Scientist: This site on a restriction endonuclease from Gammaproteobacteria mixes greasy helical surface with polar, charged loops. How can a minibinder cover the first while satisfying the second?

Target sequence: MEFYELKKVNVSAEFSDAKRIATDLLEYLSRSDIADKIKNAHQFNAKSHDIQDIFLPKCLELGMTSEKKGLFVDQTVTRLRPDYYVEIGNTGLIMEVERGKTTANNMDLLDIWKCHLCKKANYLLLVVPVYRESGNGSRQKIFEHVVKRLSTFFEPENYVNVEAAFIIGYE

Starting binder: QKIVYSKKDAEKFTDLFEDLNKELEKAKGEDPKKVKKKLRKEYNKKIDKNFPKKLQKKTKKLFVDQVLQ

Here is the predicted structure of the unmutated complex.
């Protein structure tokens, strides 16, 4: 598992709770039994249901609500609804789990924009693959690309509503 | 000092995001530099037309420029 923290120079009191949620998820995903399930799902292009079975129990334990419970139905368009959300003090954390084509279809950008467009979330927890194999056998470095691209939002002249982004890379 | 987007602004952003991705997918066989230059001009104009002035600069820099780098 890879992990990277992006944050503004100054963050609110809620940051430490947001980081605890992110590191608790990282710890869960780093268990050998869970990491093996994720690796198998990644290699065999598993269905949404198989991915959900890995994440949903832990996300519920962390106090999150899922998209299935109508998260943000009245406040955002369907295409901007996050996978998971948790309130933290006066703000919240959006969690997204991305698969194969994360950067090729710009979903990493959409995910941080969900936080920026939603006034209820200053934190992003983004789970992405470390790499993607192409049809010719070459490897795309997904985690590195996501970290580099999202870092632009944390240059002071580019600040948006997101105070921090926690990026987890799975193999 | 939260930046607040209306539901309508969020719908406009989502439409532009999906349209740009579709155009990039359709243009995979074309010269990438020419495609990106054309789409940057087109989408900068769409942002000027569809978003409040105070949001335009960031939307261009943090969406259009990041997609079309």
């Amino acid at each position: 598992m890879e992990f990277y923290e992006l944050k503004k120079v100054n963050v609110s009191a809620e940051f430490s709770d947001a980081k605890r949620i992110a590191t608790d998820l990282l710890e869960y995903l780093s268990r050998s039994d869970i990491a093996d399930k994720i690796k198998n799902a990644h290699q065999f292009n598993a269905k949404s249901h198989d991915i959900q079975d890995i994440f949903l129990p832990k996300c519920l334990e962390l106090g999150m609500t899922s998209e299935k419970k109508g998260l943000f139905v009245d406040q955002t368009v369907t295409r901007l609804r996050p996978d998971y959300y948790v309130e933290i003090g006066n703000t919240g954390l959006i969690m997204e789990v991305e698969r194969g084509k994360t950067t090729a279809n710009n979903m990493d950008l959409l995910d941080i924009w969900k936080c920026h467009l939603c006034k209820k979330a200053n934190y992003l927890l983004l789970v992405v693959p470390v790499y993607r194999e192409s049809g010719n056998g070459s490897r795309q470095k997904i985690f590195e690309h996501v970290v580099k691209r999202l870092s632009t939002f944390f240059e002071p002249e580019n600040y948006v509503n997101v105070e921090a982004a926690f990026i987890i890379g799975y193999e | 000092q939260k930046i607040v987007y209306s539901k309508k602004d969020a719908e406009k952003f989502t439409d532009l995001f999906e349209d740009l991705n579709k155009e990039l997918e359709k243009a995979k066989g074309e010269d990438p530099k020419k495609v990106k230059k054309k789409l940057r001009k087109e989408y900068n104009k769409k942002i000027d037309k569809n978003f409040p002035k105070k949001l335009q600069k960031k939307t261009k820099k943090l969406f259009v420029d990041q997609v079309l780098q």

Colleague: We can compare replacements in the binder by the target residues they touch. Both structures and binding effects are computed, so they may be mistaken.

Scientist: The first trial is V67Q, in binder helix 3, where valine rests against target N106.

Colleague: The predicted effect is negative, so the starting binder remains the working design. Glutamine still touches N106, while binder Q66 trades packing on target T152 for a hydrogen bond. A longer side chain may fit poorly here.

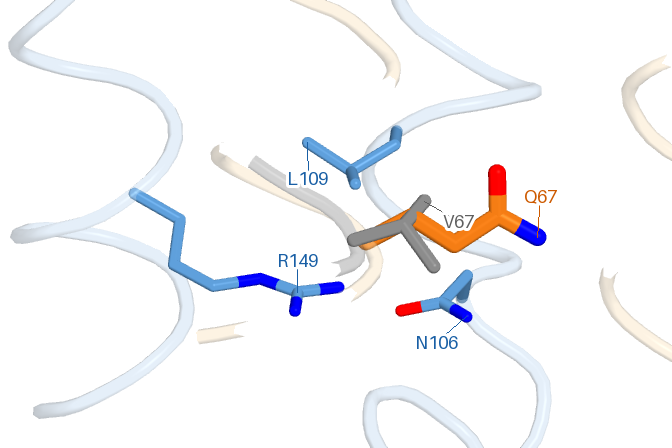
V67Q near target N106, L109 and R149, with the old side chain gray, the new one orange and target residues blue. The close-ups each come from a single predicted structure, whose polar contacts are dashed; some don't hold up in repeat predictions, and the text doesn't count them.

Scientist: What about K7E+F17P+K61P? In helix 1, K7 grazes target D74 to T76, and F17 lies on N106 and L110. In helix 3, K61 hydrogen-bonds to N158.

Colleague: That is a large predicted loss, with no reliable pose. Proline lacks a backbone NH, so it probably disrupts these helices.

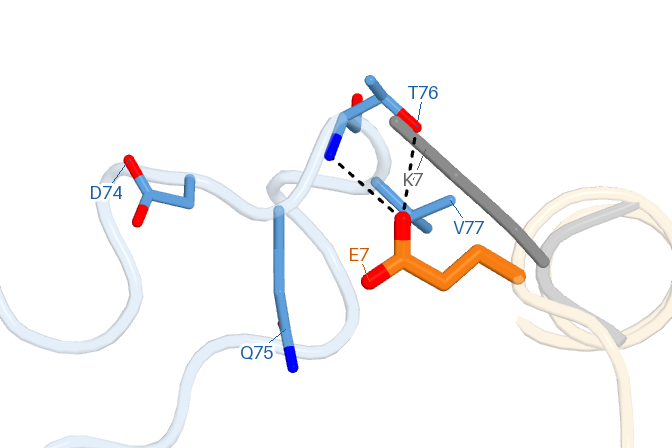
K7E beside target D74, Q75, T76 and V77.

Scientist: Take Y5N+L62I+Q66V+V67W. Loop residue Y5 covers target W113, H116 and L117. On helix 3, L62 meets W113, F153 and N158, Q66 meets L109, R149 and T152, and V67 meets N106.

Colleague: The calculation strongly disfavors it and cannot place the binder with confidence. Losing the tyrosine ring could matter, but no replacement can be singled out.

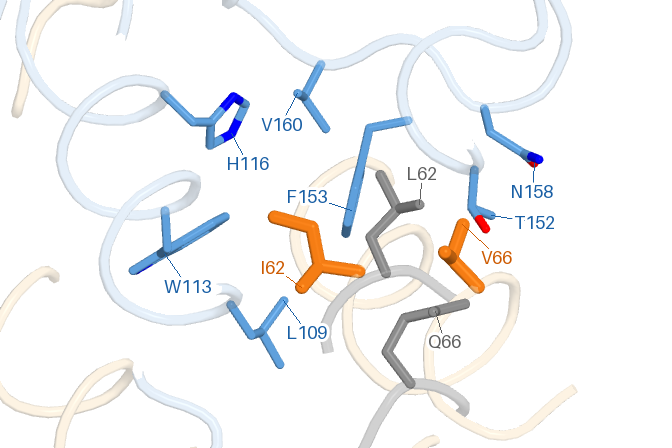
L62I and Q66V among target L109, W113, T152 and F153.

Scientist: And E11M+F17H+K61E? E11, in helix 1, touches target V77, F17 covers N106 and L110, and K61 bonds to N158.

Colleague: The modelled interaction gets much weaker. The binder shifts, and none of the new residues holds a lasting contact. Histidine may be too polar for F17's spot, though its share is unknown.

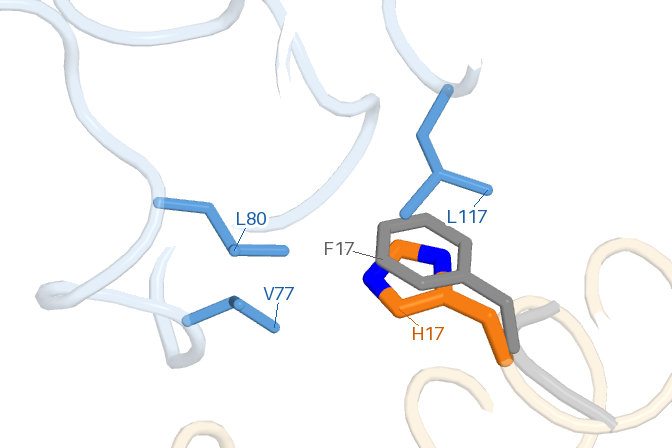
F17H with target V77, L80 and L117, the earlier binder superimposed.

Scientist: D15E+K58R+F63W keeps each residue's character. D15 in helix 1 forms a salt bridge with target R79. In helix 3, K58 touches N158 and bonds to Y159's backbone, and F63 lies on W113.

Colleague: By the model, it is far less likely to bind. The salt bridge disappears, R58 bonds to target E157's backbone instead, and W63 only brushes L109. Similar chemistry apparently cannot make up for altered size.

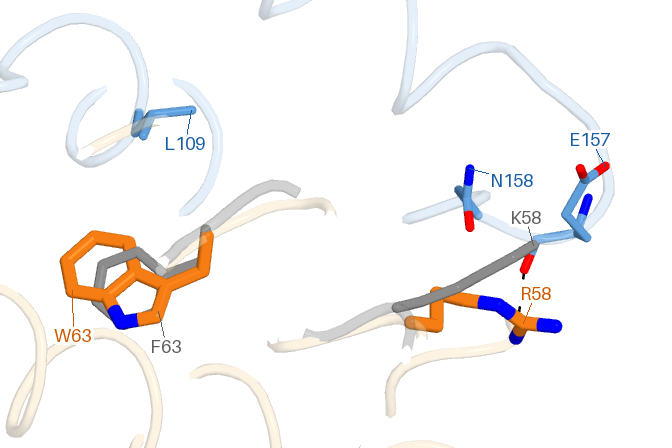
K58R and F63W with target L109, E157 and N158, the earlier binder superimposed.

Scientist: What does L62V do alone? The leucine contacts target F153 and N158, and its backbone bonds to W113.

Colleague: It brings a predicted gain and becomes the working design. Valine keeps F153 and the backbone bond, and touches V160 instead of N158. Binder F17 now reaches W113, though Y5 loses it. The smaller side chain may let the helices settle differently.

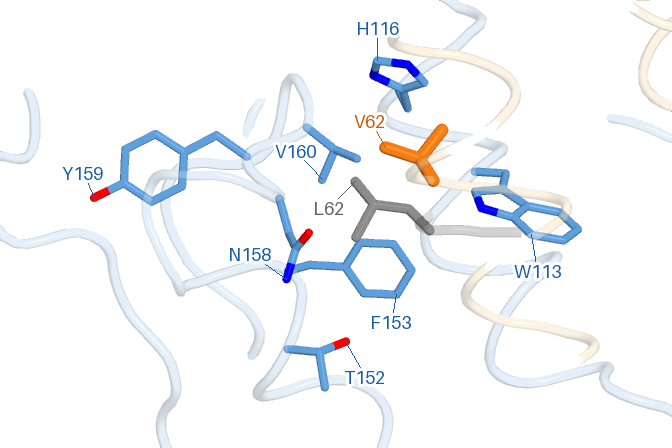
L62V near target W113, F153, N158 and V160.

Scientist: Then V4R, in the opening loop, where valine hardly reaches target K119?

Colleague: The predicted effect is strongly negative. Arginine finds no stable partner, and the contacts don't explain so large a change.

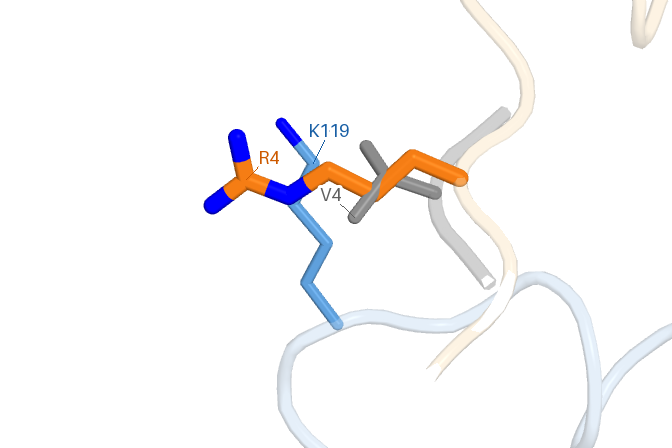
V4R and target K119.

Scientist: How about F63M, replacing the ring that lies on target W113?

Colleague: The modelled interaction weakens sharply. Methionine makes no persistent contact, and binder K61 loses target E157. In this design, a flexible chain may be unable to fill in for the ring.

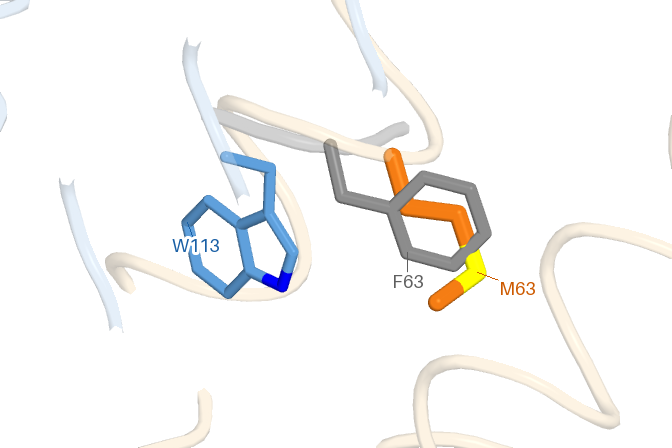
F63M and target W113.

Scientist: Consider E11R+F13W+F17M+K61R. E11 touches target V77, and F13, also in helix 1, covers W113 and L117. F17 spans N106, L110 and W113, while K61 meets E157 and N158.

Colleague: This is heavily disfavored by the calculation. R11 keeps V77 and W13 keeps only W113, while M17 and R61 lose their hold. The opening loop gains hydrogen bonds, which apparently cannot offset the lost packing.

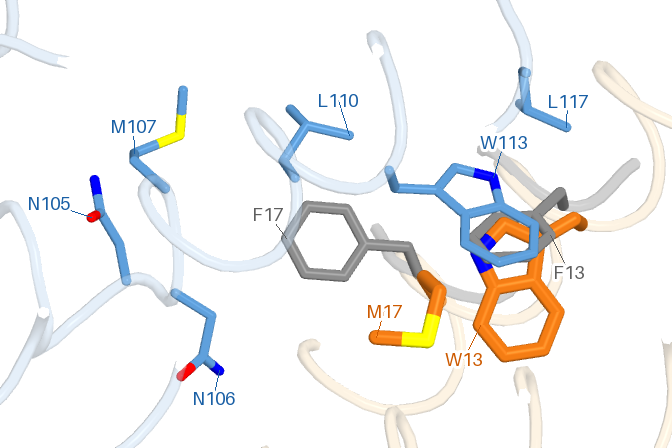
F17M and F13W near target N106, L110, W113 and L117.

Scientist: What of V4R+K60M+V62L+Q66V? V4 grazes target K119, and K60 in helix 3 has no regular partner. V62 meets W113, F153 and V160, while Q66 touches L109 and F153 and bonds to T152.

Colleague: The predicted effect is positive, and this becomes the working design. V66 nestles against target L109, R149, T152 and F153, plausibly suiting that largely nonpolar patch. The restored L62 meets F153 and N158, and binder Q1 and K2 gain hydrogen bonds to the target's backbone. M60 stays unengaged, and R4 sits near the like charge of K119. Credit belongs to the set, which includes a replacement disfavored on its own.

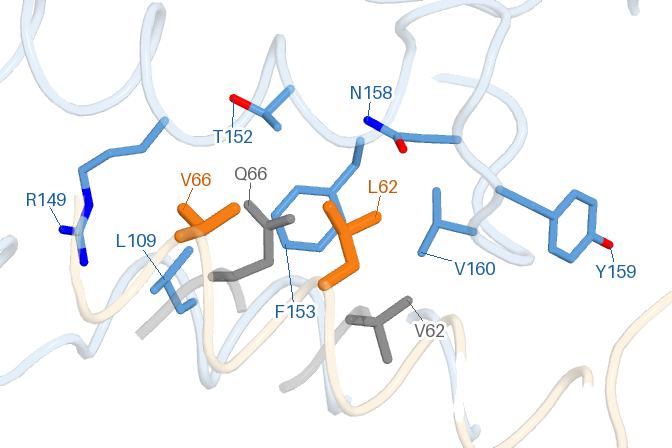
Q66V and V62L among target L109, R149, T152, F153 and N158.

Scientist: And Q1A, at the binder's tip, where the backbone bonds to target Y159?

Colleague: The prediction is essentially unchanged, so Q1 stays. Alanine keeps the bond, presumably because it needs no particular side chain.

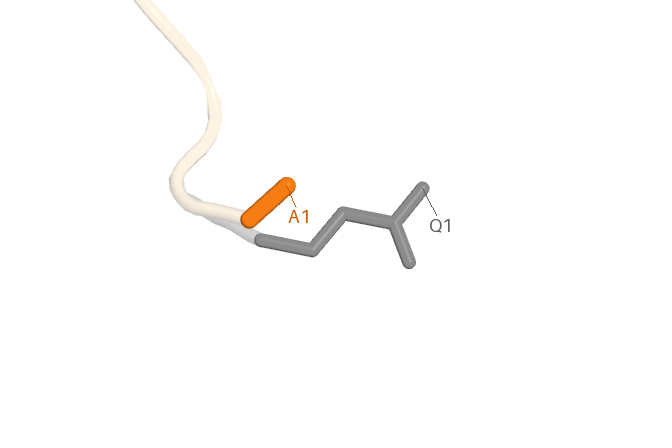
Q1A, with no target residue near enough to be drawn.

Scientist: What happens with F13L? The phenylalanine now rests on target W113.

Colleague: There is a predicted loss. Leucine still touches W113, and binder M60 joins it, but F17 loses target N106. The phenyl ring's shape may position helix 1 better.

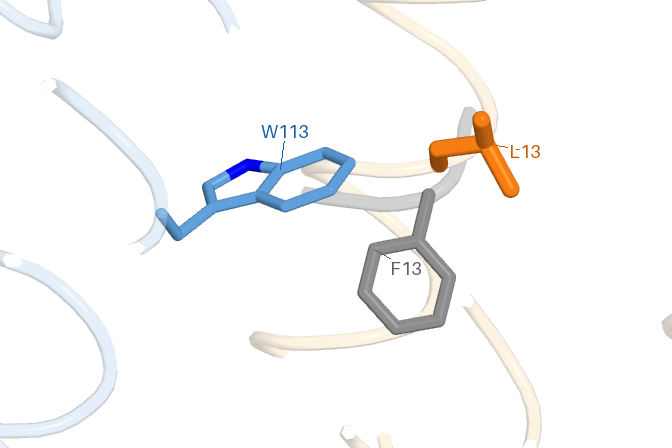
F13L against target W113.

Scientist: Take K2H+Y5I+T14Y+V67Y. K2, in the opening loop, bonds to target N122 and the backbones of C118 and A121. Y5 covers W113, H116 and L117. T14 in helix 1 touches V77 and L80 and bonds to W113, and V67 meets N106 and L109.

Colleague: The model makes binding much less likely. H2 only rests on target N161, I5 loses W113 and the hydrogen bond to H116, and Y14 drops the bond to W113. Both new tyrosines find contacts, but these seem not to repay the lost polar network.

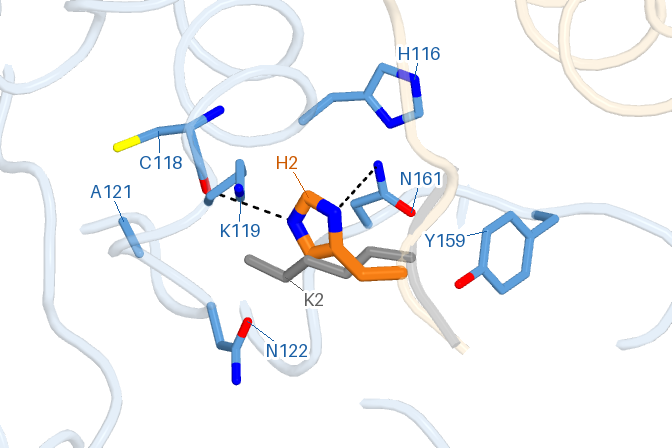
K2H near target C118, A121, N122 and N161.

Scientist: And K2L+I3S+A10W+L62V? K2 makes those same bonds, while I3 lies on target Y159 and bonds through its backbone to N161. A10 in helix 1 touches L117, and L62 meets F153 and N158.

Colleague: The predicted loss is large. W10 adds target V77 and V62 keeps its partners, but L2 and S3 merely skim the surface, and binder Q1 loses its bond. The opening loop probably loses its anchoring, since leucine cannot donate lysine's side-chain hydrogen bonds.

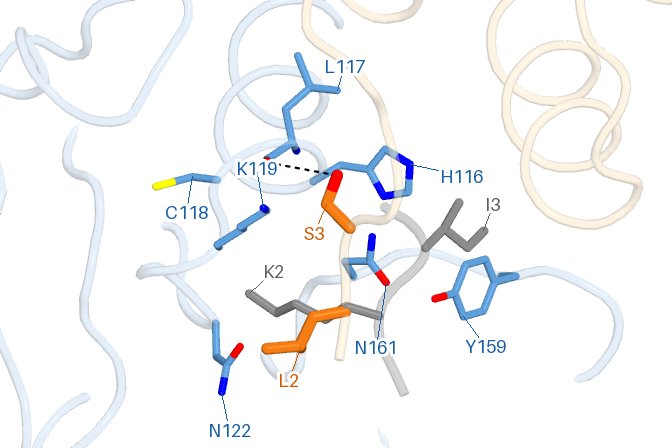
K2L and I3S near target C118, K119, Y159 and N161.

Scientist: How does K7E+N21T+V67A fare? K7 grazes target V73 and T76, N21 in helix 1 bonds to N106, and V67 rests on N106 and L109.

Colleague: The modelled interaction gets stronger, making this the working design. T21 keeps the bond and packs against target N105 as well as N106, while E7 and A67 make only glancing contact. Smaller side chains may fit better around N106, though none is tested alone.

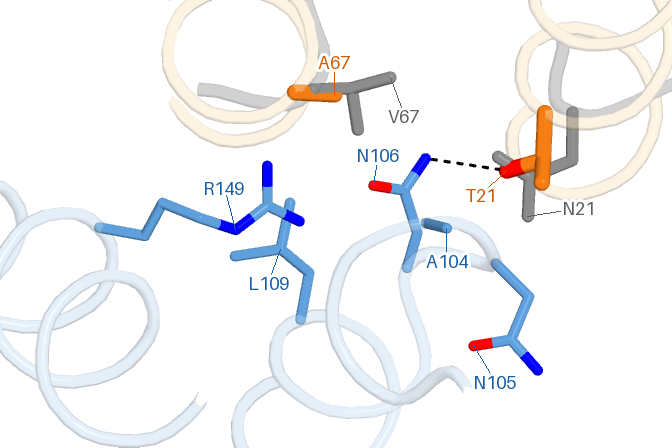
N21T and V67A near target N105, N106 and L109.

Scientist: What about E18V? This helix 1 glutamate now only skims target R79 and L110.

Colleague: The calculation is indifferent, and E18 stays. Valine just brushes R79, suggesting that the charge contributes little here.

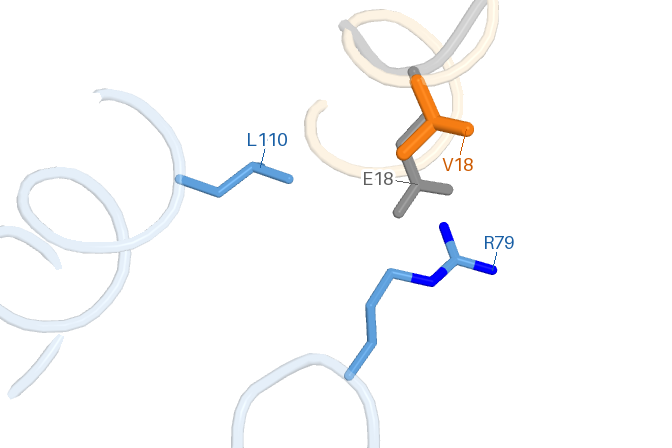
E18V near target R79 and L110.

Scientist: And Q1E+E7K+L55V+F63M? Q1's backbone bonds to target Y159, E7 grazes T76 and V77, and L55 in helix 3 has no settled contact. F63 now sits among L109, I112, W113 and F153.

Colleague: The predicted effect is about neutral, so the working design stands. Positions 1, 7 and 55 behave as before, and M63 keeps everything but I112. Given the earlier F63M result, tolerance for methionine seems to depend on the rest of the binder.

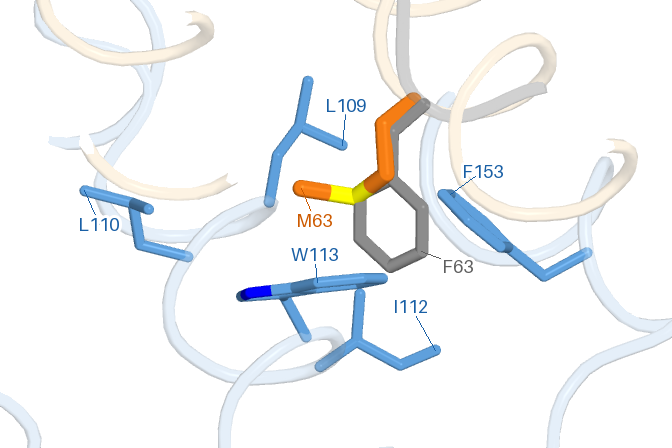
F63M among target L109, I112, W113 and F153.

Scientist: Which design comes out best overall?

Colleague: The one carrying V4R+K7E+N21T+K60M+Q66V+V67A. It is strongly favored over the start by the calculation, and its interface is predicted with confidence.

Final binder: QKIRYSEKDAEKFTDLFEDLTKELEKAKGEDPKKVKKKLRKEYNKKIDKNFPKKLQKKTMKLFVDVALQ

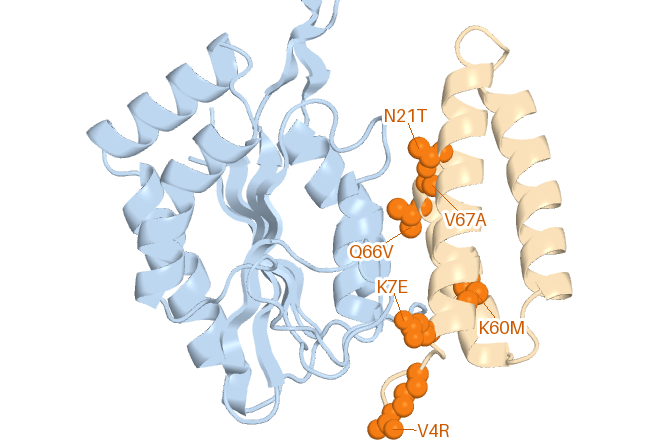
The whole final complex, with the target pale blue, the binder pale orange and side chains that differ from the start as orange spheres.

Scientist: So what does this target want from a binder?

Colleague: The predictions favor nonpolar cover for target L109, L110, W113 and F153, supplied by binder rings at 13, 17 and 63, leucine or valine at 62, and valine at 66. Binder Y5 adds a ring and a hydrogen bond at target H116. Around this core they favor well-placed polar partners: binder K2 for target C118, A121 and N122, the backbone at 1 and 3 for Y159 and N161, T14 for W113, D15 for R79, and T21 for N106. Binder positions 1 and 18 appear tolerant. The predictions argue against helix prolines, longer side chains at 67, and stripping the opening loop's anchors, although much of this evidence comes from combined replacements.